The starting design is a 77-residue minibinder that lies with its second and third helices against a mostly helical face of its target, a hemerythrin-like domain-containing protein from Pseudomonadota.

Target: MAAAAKSSSAKSKSAKPRKATRRTGTRDPLAIRLLKQDHREVEKMFDEYEQLESDSEKQALFDKIALALKVHTRIEEEILYPESRGEVEDDLIDEAYVEHDGAKKLIAEIEAMKPGQEFYDAKVKVLGEYIKHHVKEEEQPGGFFAQAKKGDEDLEAMGERLKARKEELMTQMAGKAAH

Starting binder: NVEEKFKEFMEALEEYKDDKEVYDFLMIPLKNLESKYEKYGGSSEKMEKIIEKQFPIIIDLAFKLAKYVLKKRKKKQ

Modelled complex:
């Protein structure tokens, strides 16, 4: 008689509310959704770049690509990566910083050039391949995002902070470029 | 395959060894790798292994860059 009462109450208290909450977002939590959307937007811009012939259009689109990447890498380095310590393998986090550093250097090299120079388009293509690899490492099964989702960090709350920081940085950096 | 891509990249470097501008441009991915070793190498065995994992990725980029440049140079001739 006593054994049946104990097992019923223990099971229903600890499991269902959390599982139901996570399952209402059958898609990824906000942090991951926002970062994946950034990845898709940048990938689309690299694809669009390959169709351009005008130097002025190439300059304008590359400036958008560079802004997007600078903001994206900064919110990851300020919020996602530090808060993923202990949840995501240190090797994946350290690799992500190294990949960000390589991309930032190449962005700076391209920014020091002008469209129409012999190797400009080739450098933009190399940057696109760097970013494609980095995106794959974060999104693949067992990768950064998969490990972050298995951890205890609150990816919805983090998503709100990432979103707010992204908007702030976009305003700051876009304002400076216009001046 | 990394080994095949490395061989083709090295062949492109040899083809343009006397064209400083092309040679220096083709070397950009390897210079990027070198700079990672300078910044992070020697900090720990773990960091050296992480940078070594970048090698096949950098070779893939170098290979694609060589193909792109060689195609563009043939088009100009």

All structures and binding effects here are computed, and none has been tested experimentally.

On binder helix 2, Val22 and Phe25 meet the target's loop residue Phe119, while Lys36 and Tyr40 cover target Val98. Helix 3 runs back from the target's acidic Asp90, Asp91, Asp94 and Glu95, across its Tyr130 and Val126, to its Glu118. Each candidate makes one or two swaps in the template, meaning the best binder so far, and is judged against it.

The first candidate combines I50E and R73K. Binder Ile50 rests against target Asp94 and Glu95, and Arg73 forms a salt bridge with target Glu118. Following these swaps, the binder is predicted to bind far less tightly. No reliable bound arrangement emerges, so there are no new contacts to read. A glutamate among acidic neighbors plausibly causes repulsion, though R73K may contribute. The template stands.

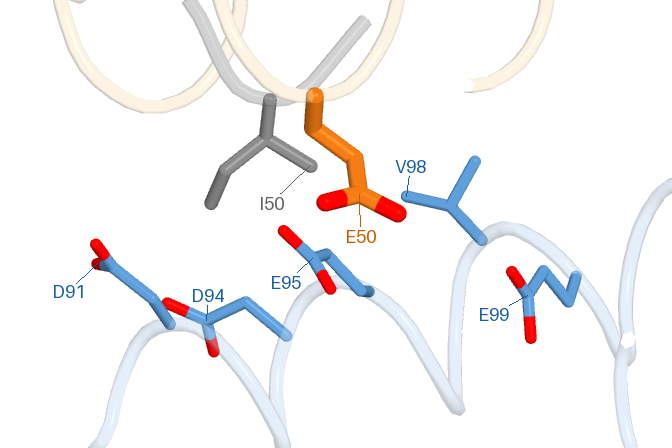
I50E overlaid on the template's pose near target Asp94, Glu95 and Val98, with the old side chain gray, the new one orange and target residues blue. Here and below, any dashes link polar atoms that lie close in one sampled model; a bond that most other predictions lack is treated as absent in the text.

Next come K46R and L61V. Binder Lys46 touches target Asp90 and Asp91 and pairs with Asp94, while Leu61 lies on target Glu129 and Tyr130. If the binder takes on both, its predicted engagement is greatly enhanced. Arg46 bridges to target Asp91 and Asp94, despite the target's nearby Arg85, and Val61 meets target Val126 and Tyr130. Arginine's broad charged group probably suits the clustered carboxylates, but neither swap is tested alone. Both enter the template.

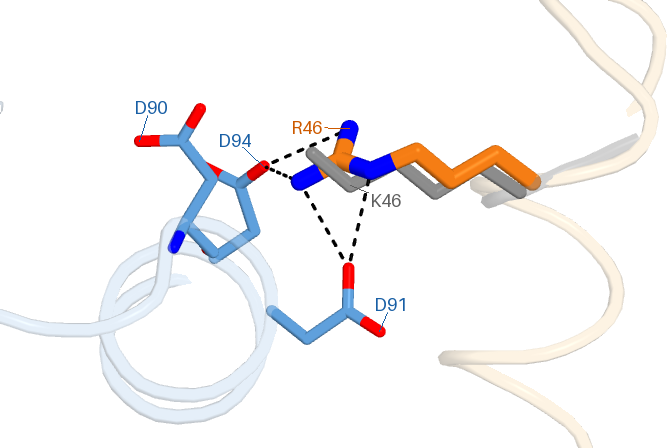
K46R beside target Asp90, Asp91 and Asp94.

L65E replaces a helix 3 leucine that contacts target Val126. The computed effect is favorable for binding. Glu65 lies against target Ala122 and Lys125, and binder Phe25 now reaches target Val126, although binder Gln54 loses its hydrogen bond to target Glu99. An acid may be welcome near that lysine, even with no salt bridge modeled. The swap is carried forward.

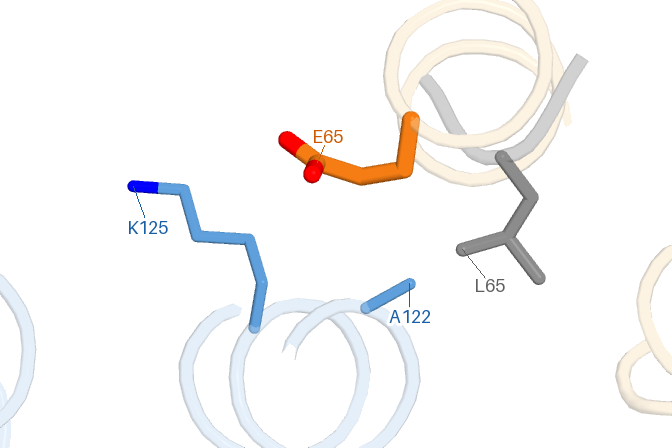
L65E near target Ala122 and Lys125, with the old binder overlaid on the new pose.

K31R and K36L both alter helix 2, where Lys31 grazes target Lys105 and Lys36 leans on target Val98. The model reports essentially unaltered binding. Arg31 forms a salt bridge with target Glu109 but also approaches the target's positive Lys123, so attraction and repulsion may cancel. Leu36 contacts target Val98 and Asp101. Neither swap is kept.

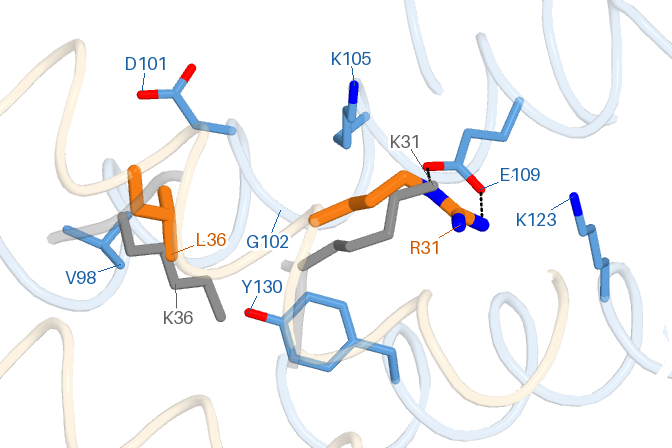
K36L and K31R among target Val98, Asp101, Lys105, Glu109 and Lys123.

K31R is then tried alone, replacing the lysine that skims target Lys105. In terms of predicted binding, it is neither a clear gain nor a clear loss. Arg31 again sits between target Glu109 and Lys123, which suggests that a new salt bridge has to be weighed with the charges around it. The template is unchanged.

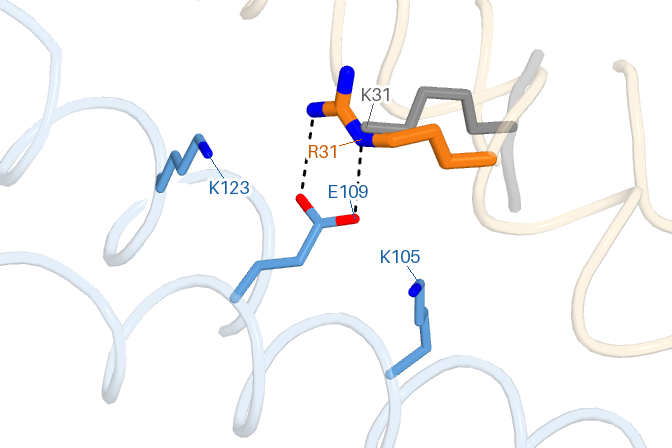
K31R with target Lys105, Glu109 and Lys123.

Another candidate pairs V22I with F25A. Binder Val22 touches target Phe119, and Phe25 spreads over target Phe119, Ala122, Lys123 and Val126. Per the model, the pair probably lowers affinity sharply. The binder shifts, Ile22 finds no lasting contact, and Ala25 only brushes target Phe119. Losing the aromatic ring's broad surface is the likeliest cause, although V22I cannot be cleared. Both swaps are dropped.

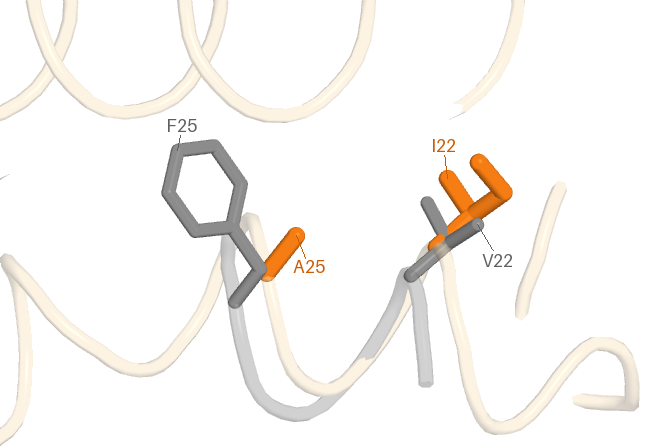
F25A and V22I, with the old binder overlaid on the new pose.

K36L by itself replaces the lysine resting on target Val98. Following this swap, the binder is expected to bind less tightly. Leu36 still touches that valine, but lacks the contact with target Asp101 seen alongside K31R. Other contacts rearrange around target Tyr130 without clearly explaining the decline. Lys36 stays.

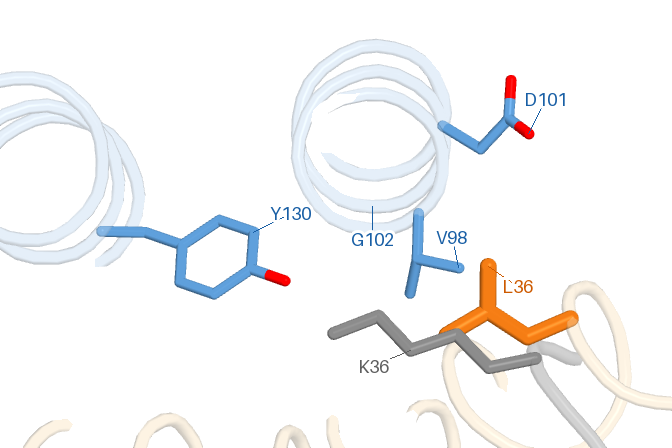
K36L near target Val98, Asp101, Gly102 and Tyr130.

V61L restores the original leucine and comes with K74A. In the template, Val61 contacts target Val126 and Glu129, while Lys74 has no stable partner on the target. With these swaps, modeled engagement is enhanced. Leu61 keeps the valine's contacts and adds target Tyr130, which also gains hydrogen bonds from binder Lys36 and Gln54. Ala74 remains off the interface. The longer leucine may fill this site better, though an indirect effect of K74A is possible. Both join the template.

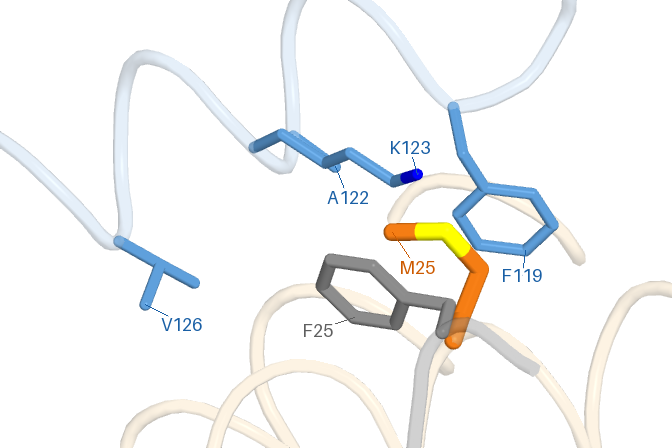
F25M overlaid on the template's pose near target Phe119, Ala122, Lys123 and Val126.

That candidate is preceded by one made from the earlier template, which still has Val61 and Lys74, and carrying F25M and I51Y. Binder Phe25 covers target Phe119, Ala122, Lys123 and Val126, while Ile51 scarcely reaches target Val98. The computed effect is strongly unfavorable, and the model cannot place the binder reliably. Methionine may be a poor substitute for a flat ring, or tyrosine may crowd position 51. Neither is kept, so the V61L and K74A design is the template from here.

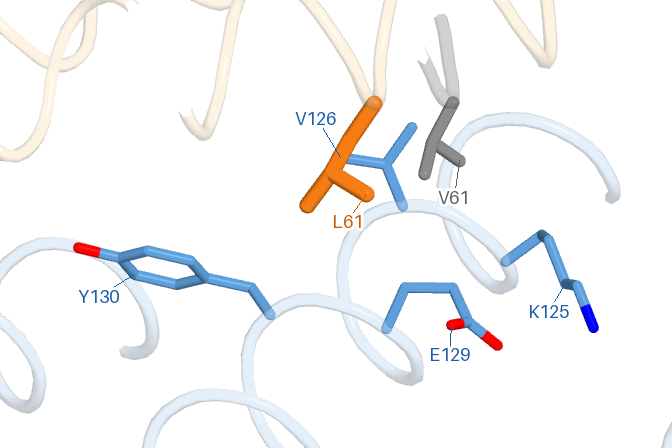
V61L with target Lys125, Val126, Glu129 and Tyr130.

I28L and Y40W follow. Binder Ile28 touches target Lys123, while Tyr40 lies against target Val98 and Asp101 and hydrogen-bonds to the latter. The model reports impaired binding. Leu28 meets target Leu106 and makes a backbone hydrogen bond to target Tyr130, and Trp40 lies against target Asp91 and Glu95. Tryptophan lacks tyrosine's hydroxyl, so the lost hydrogen bond may matter, but the two swaps are not separated. The template holds.

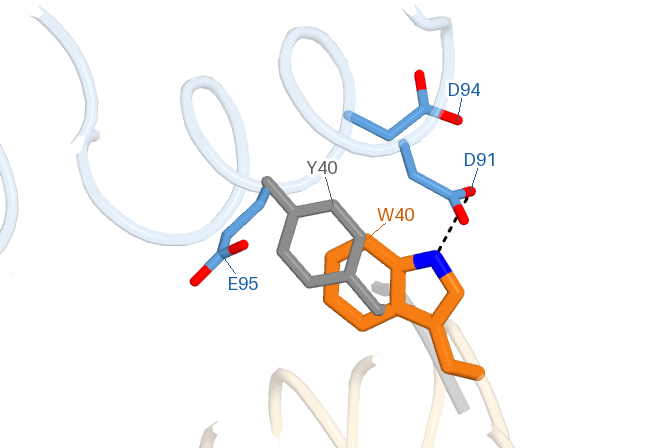
Y40W near target Asp91, Asp94 and Glu95, with the old binder overlaid on the new pose.

I28L is next paired with I57R. Binder Ile28 contacts target Lys123, and Ile57 sits against the rings of target Tyr130 and His133. In terms of predicted binding, this is a large step backward. Leu28 again meets target Leu106, while Arg57 pairs with target Glu129 but comes near the target's Lys132. The binder shifts, and its Asn32 loses a hydrogen bond to the backbone of target Gly102. The new salt bridge apparently cannot repay the disturbed packing, and both swaps are discarded.

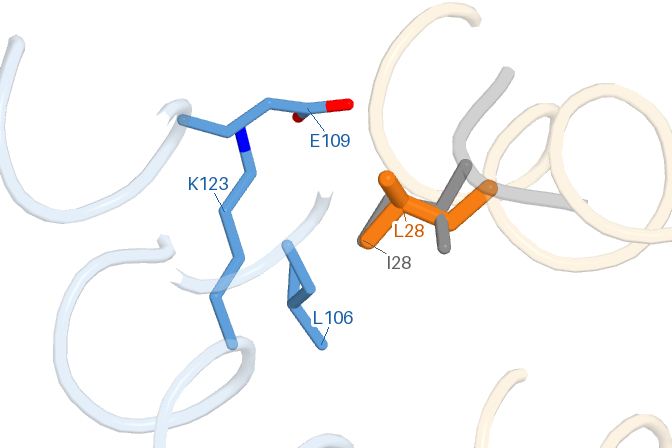
I28L with target Leu106, Glu109 and Lys123.

K36L and I57R are then combined. Binder Lys36 now touches target Val98 and hydrogen-bonds to target Tyr130, while Ile57 contacts target Tyr130 and His133. Per the model, these swaps probably lower affinity. Leu36 retains target Val98 and Arg57 retains target His133, but both let go of the tyrosine. Since both candidates with I57R decline, a nonpolar residue may suit position 57, although that swap is never isolated. The template remains.

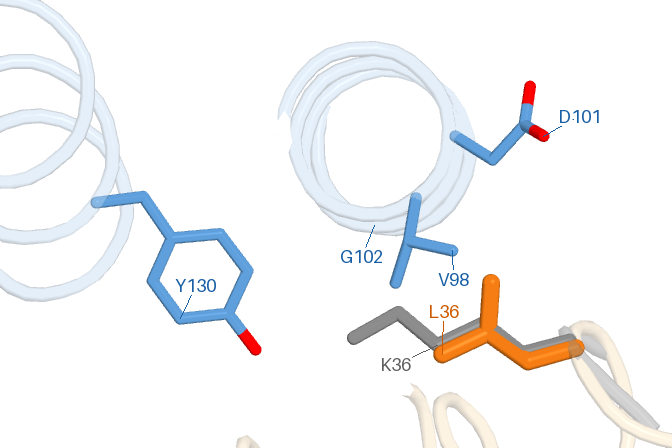
K36L beside target Val98, Asp101, Gly102 and Tyr130.

S35Y and K53N change a serine touching target Lys105 and a lysine paired with target Glu95. Following these swaps, the binder is predicted to bind about as tightly as the template. Tyr35 covers target Asp101 as well as Lys105, while Asn53 makes no persistent contact. Added packing may offset the lost salt bridge, or neither may matter much. They are not adopted.

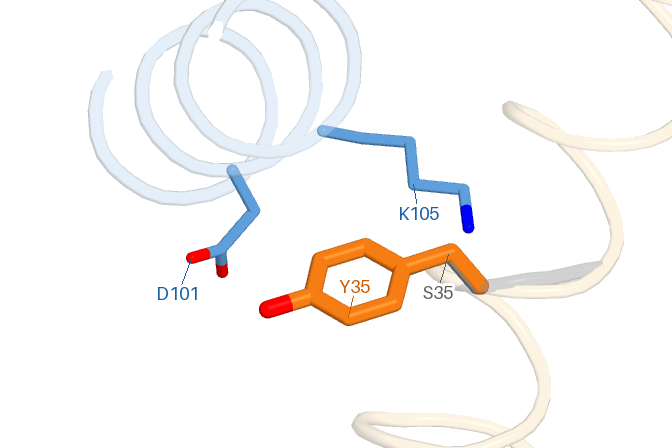
S35Y next to target Asp101 and Lys105.

I51V and I58L alter helix 3, where Ile51 contacts target Val98 and Ile58 contacts target Tyr130. If the binder takes on this pair, its engagement is expected to be impaired. Val51 falls out of contact, and Leu58 meets target Glu129 and Tyr130. The binder settles differently, separating its Asn32 from target Gly102. Even conservative changes in length and branching seem able to unseat the helices, so both isoleucines stay.

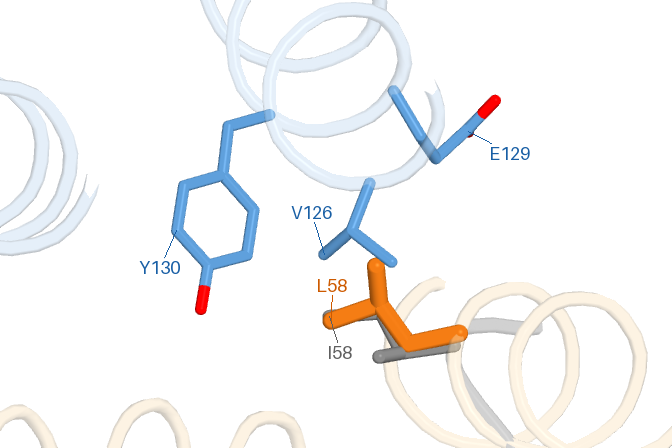
I58L near target Val126, Glu129 and Tyr130, with the old binder overlaid on the new pose.

L61M comes with A66L. Binder Leu61 lies across target Val126, Glu129 and Tyr130, and Ala66 just reaches target Phe119. The computed effect is roughly neutral. Met61 keeps target Glu129 and Tyr130 but gives up Val126, while Leu66 settles against target Phe119. One hydrophobic contact may simply replace another, and the template is retained.

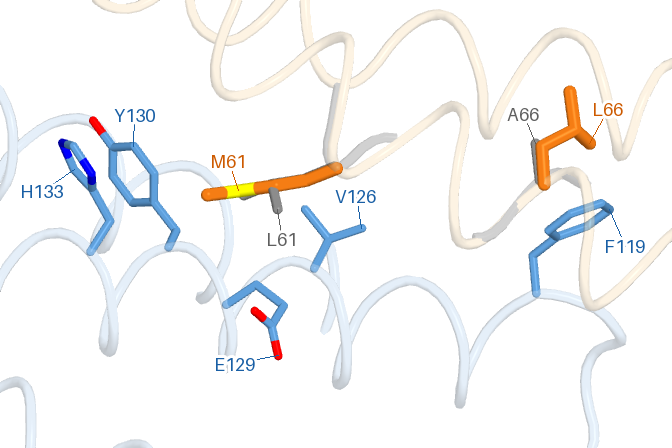
L61M and A66L with target Phe119, Val126, Glu129 and Tyr130.

I58P and R73K replace the isoleucine against target Tyr130 and the arginine paired with target Glu118. The model reports severely impaired binding and finds no dependable placement. Proline lacks the backbone NH needed for helical hydrogen bonding, so it probably distorts helix 3. However, R73K appears only in candidates that decline steeply and cannot be assumed harmless. Neither is kept.

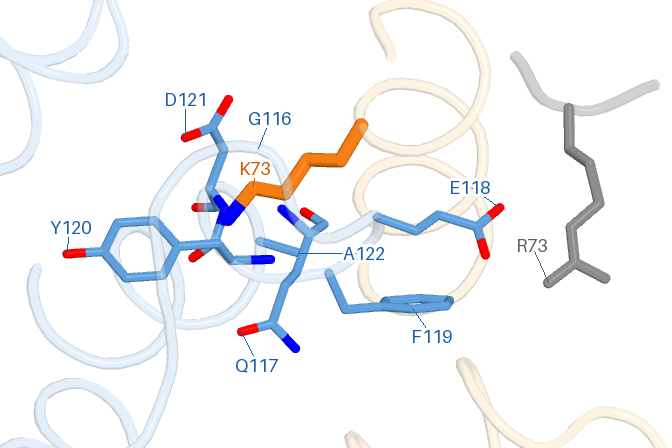
R73K overlaid on the template's pose near target Gln117, Glu118 and Phe119.

K36L is tried alone on the present template, where Lys36 contacts target Val98 and hydrogen-bonds to target Tyr130. In terms of predicted binding, it is about level with the template. Leu36 loses the hydrogen bond but touches both target Val98 and Asp101. That aspartate contact appears in both neutral K36L candidates and neither weaker one, so it may compensate. The template keeps its lysine.

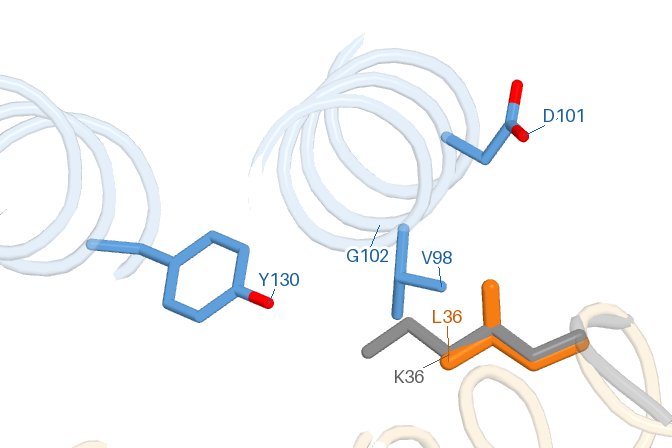
K36L among target Val98, Asp101, Gly102 and Tyr130.

The best design overall is the one produced by V61L and K74A. It differs from the start by K46R, L65E and K74A, has a confidently modeled interface, and is predicted to bind far better.

Final binder: NVEEKFKEFMEALEEYKDDKEVYDFLMIPLKNLESKYEKYGGSSERMEKIIEKQFPIIIDLAFKEAKYVLKKRAKKQ

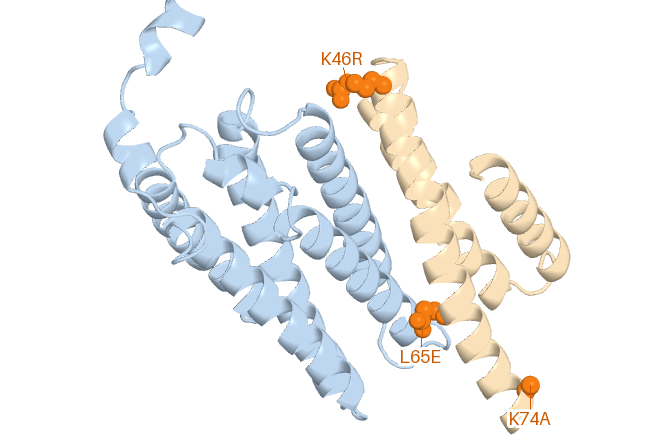
The final complex, with the target pale blue, the binder pale orange and the side chains changed by K46R, L65E and K74A as orange spheres.

For this target, the predictions favor close hydrophobic packing flanked by complementary charges. On binder helix 2, that means aromatic Phe25 over the target's Phe119 and Val126, Asn32 bonded to the backbone of target Gly102, and Tyr40 bonded to target Asp101. On helix 3, it means Ile50 and Ile51 against target Val98, with Ile57, Ile58 and Leu61 around target Tyr130. The favored charges are Arg46 facing target Asp91 and Asp94, Glu65 beside target Lys125, and Arg73 at target Glu118. Of these preferences, only Glu65 rests on an isolated swap.

Binder positions 31, 35, 53 and 66 appear more tolerant, and leucine at 36 is at best neutral. The predictions, drawn here from paired swaps, argue against removing the ring at 25, putting tryptophan at 40, placing an acid at 50, resizing 51, burdening 57 with a charge, or introducing proline into helix 3.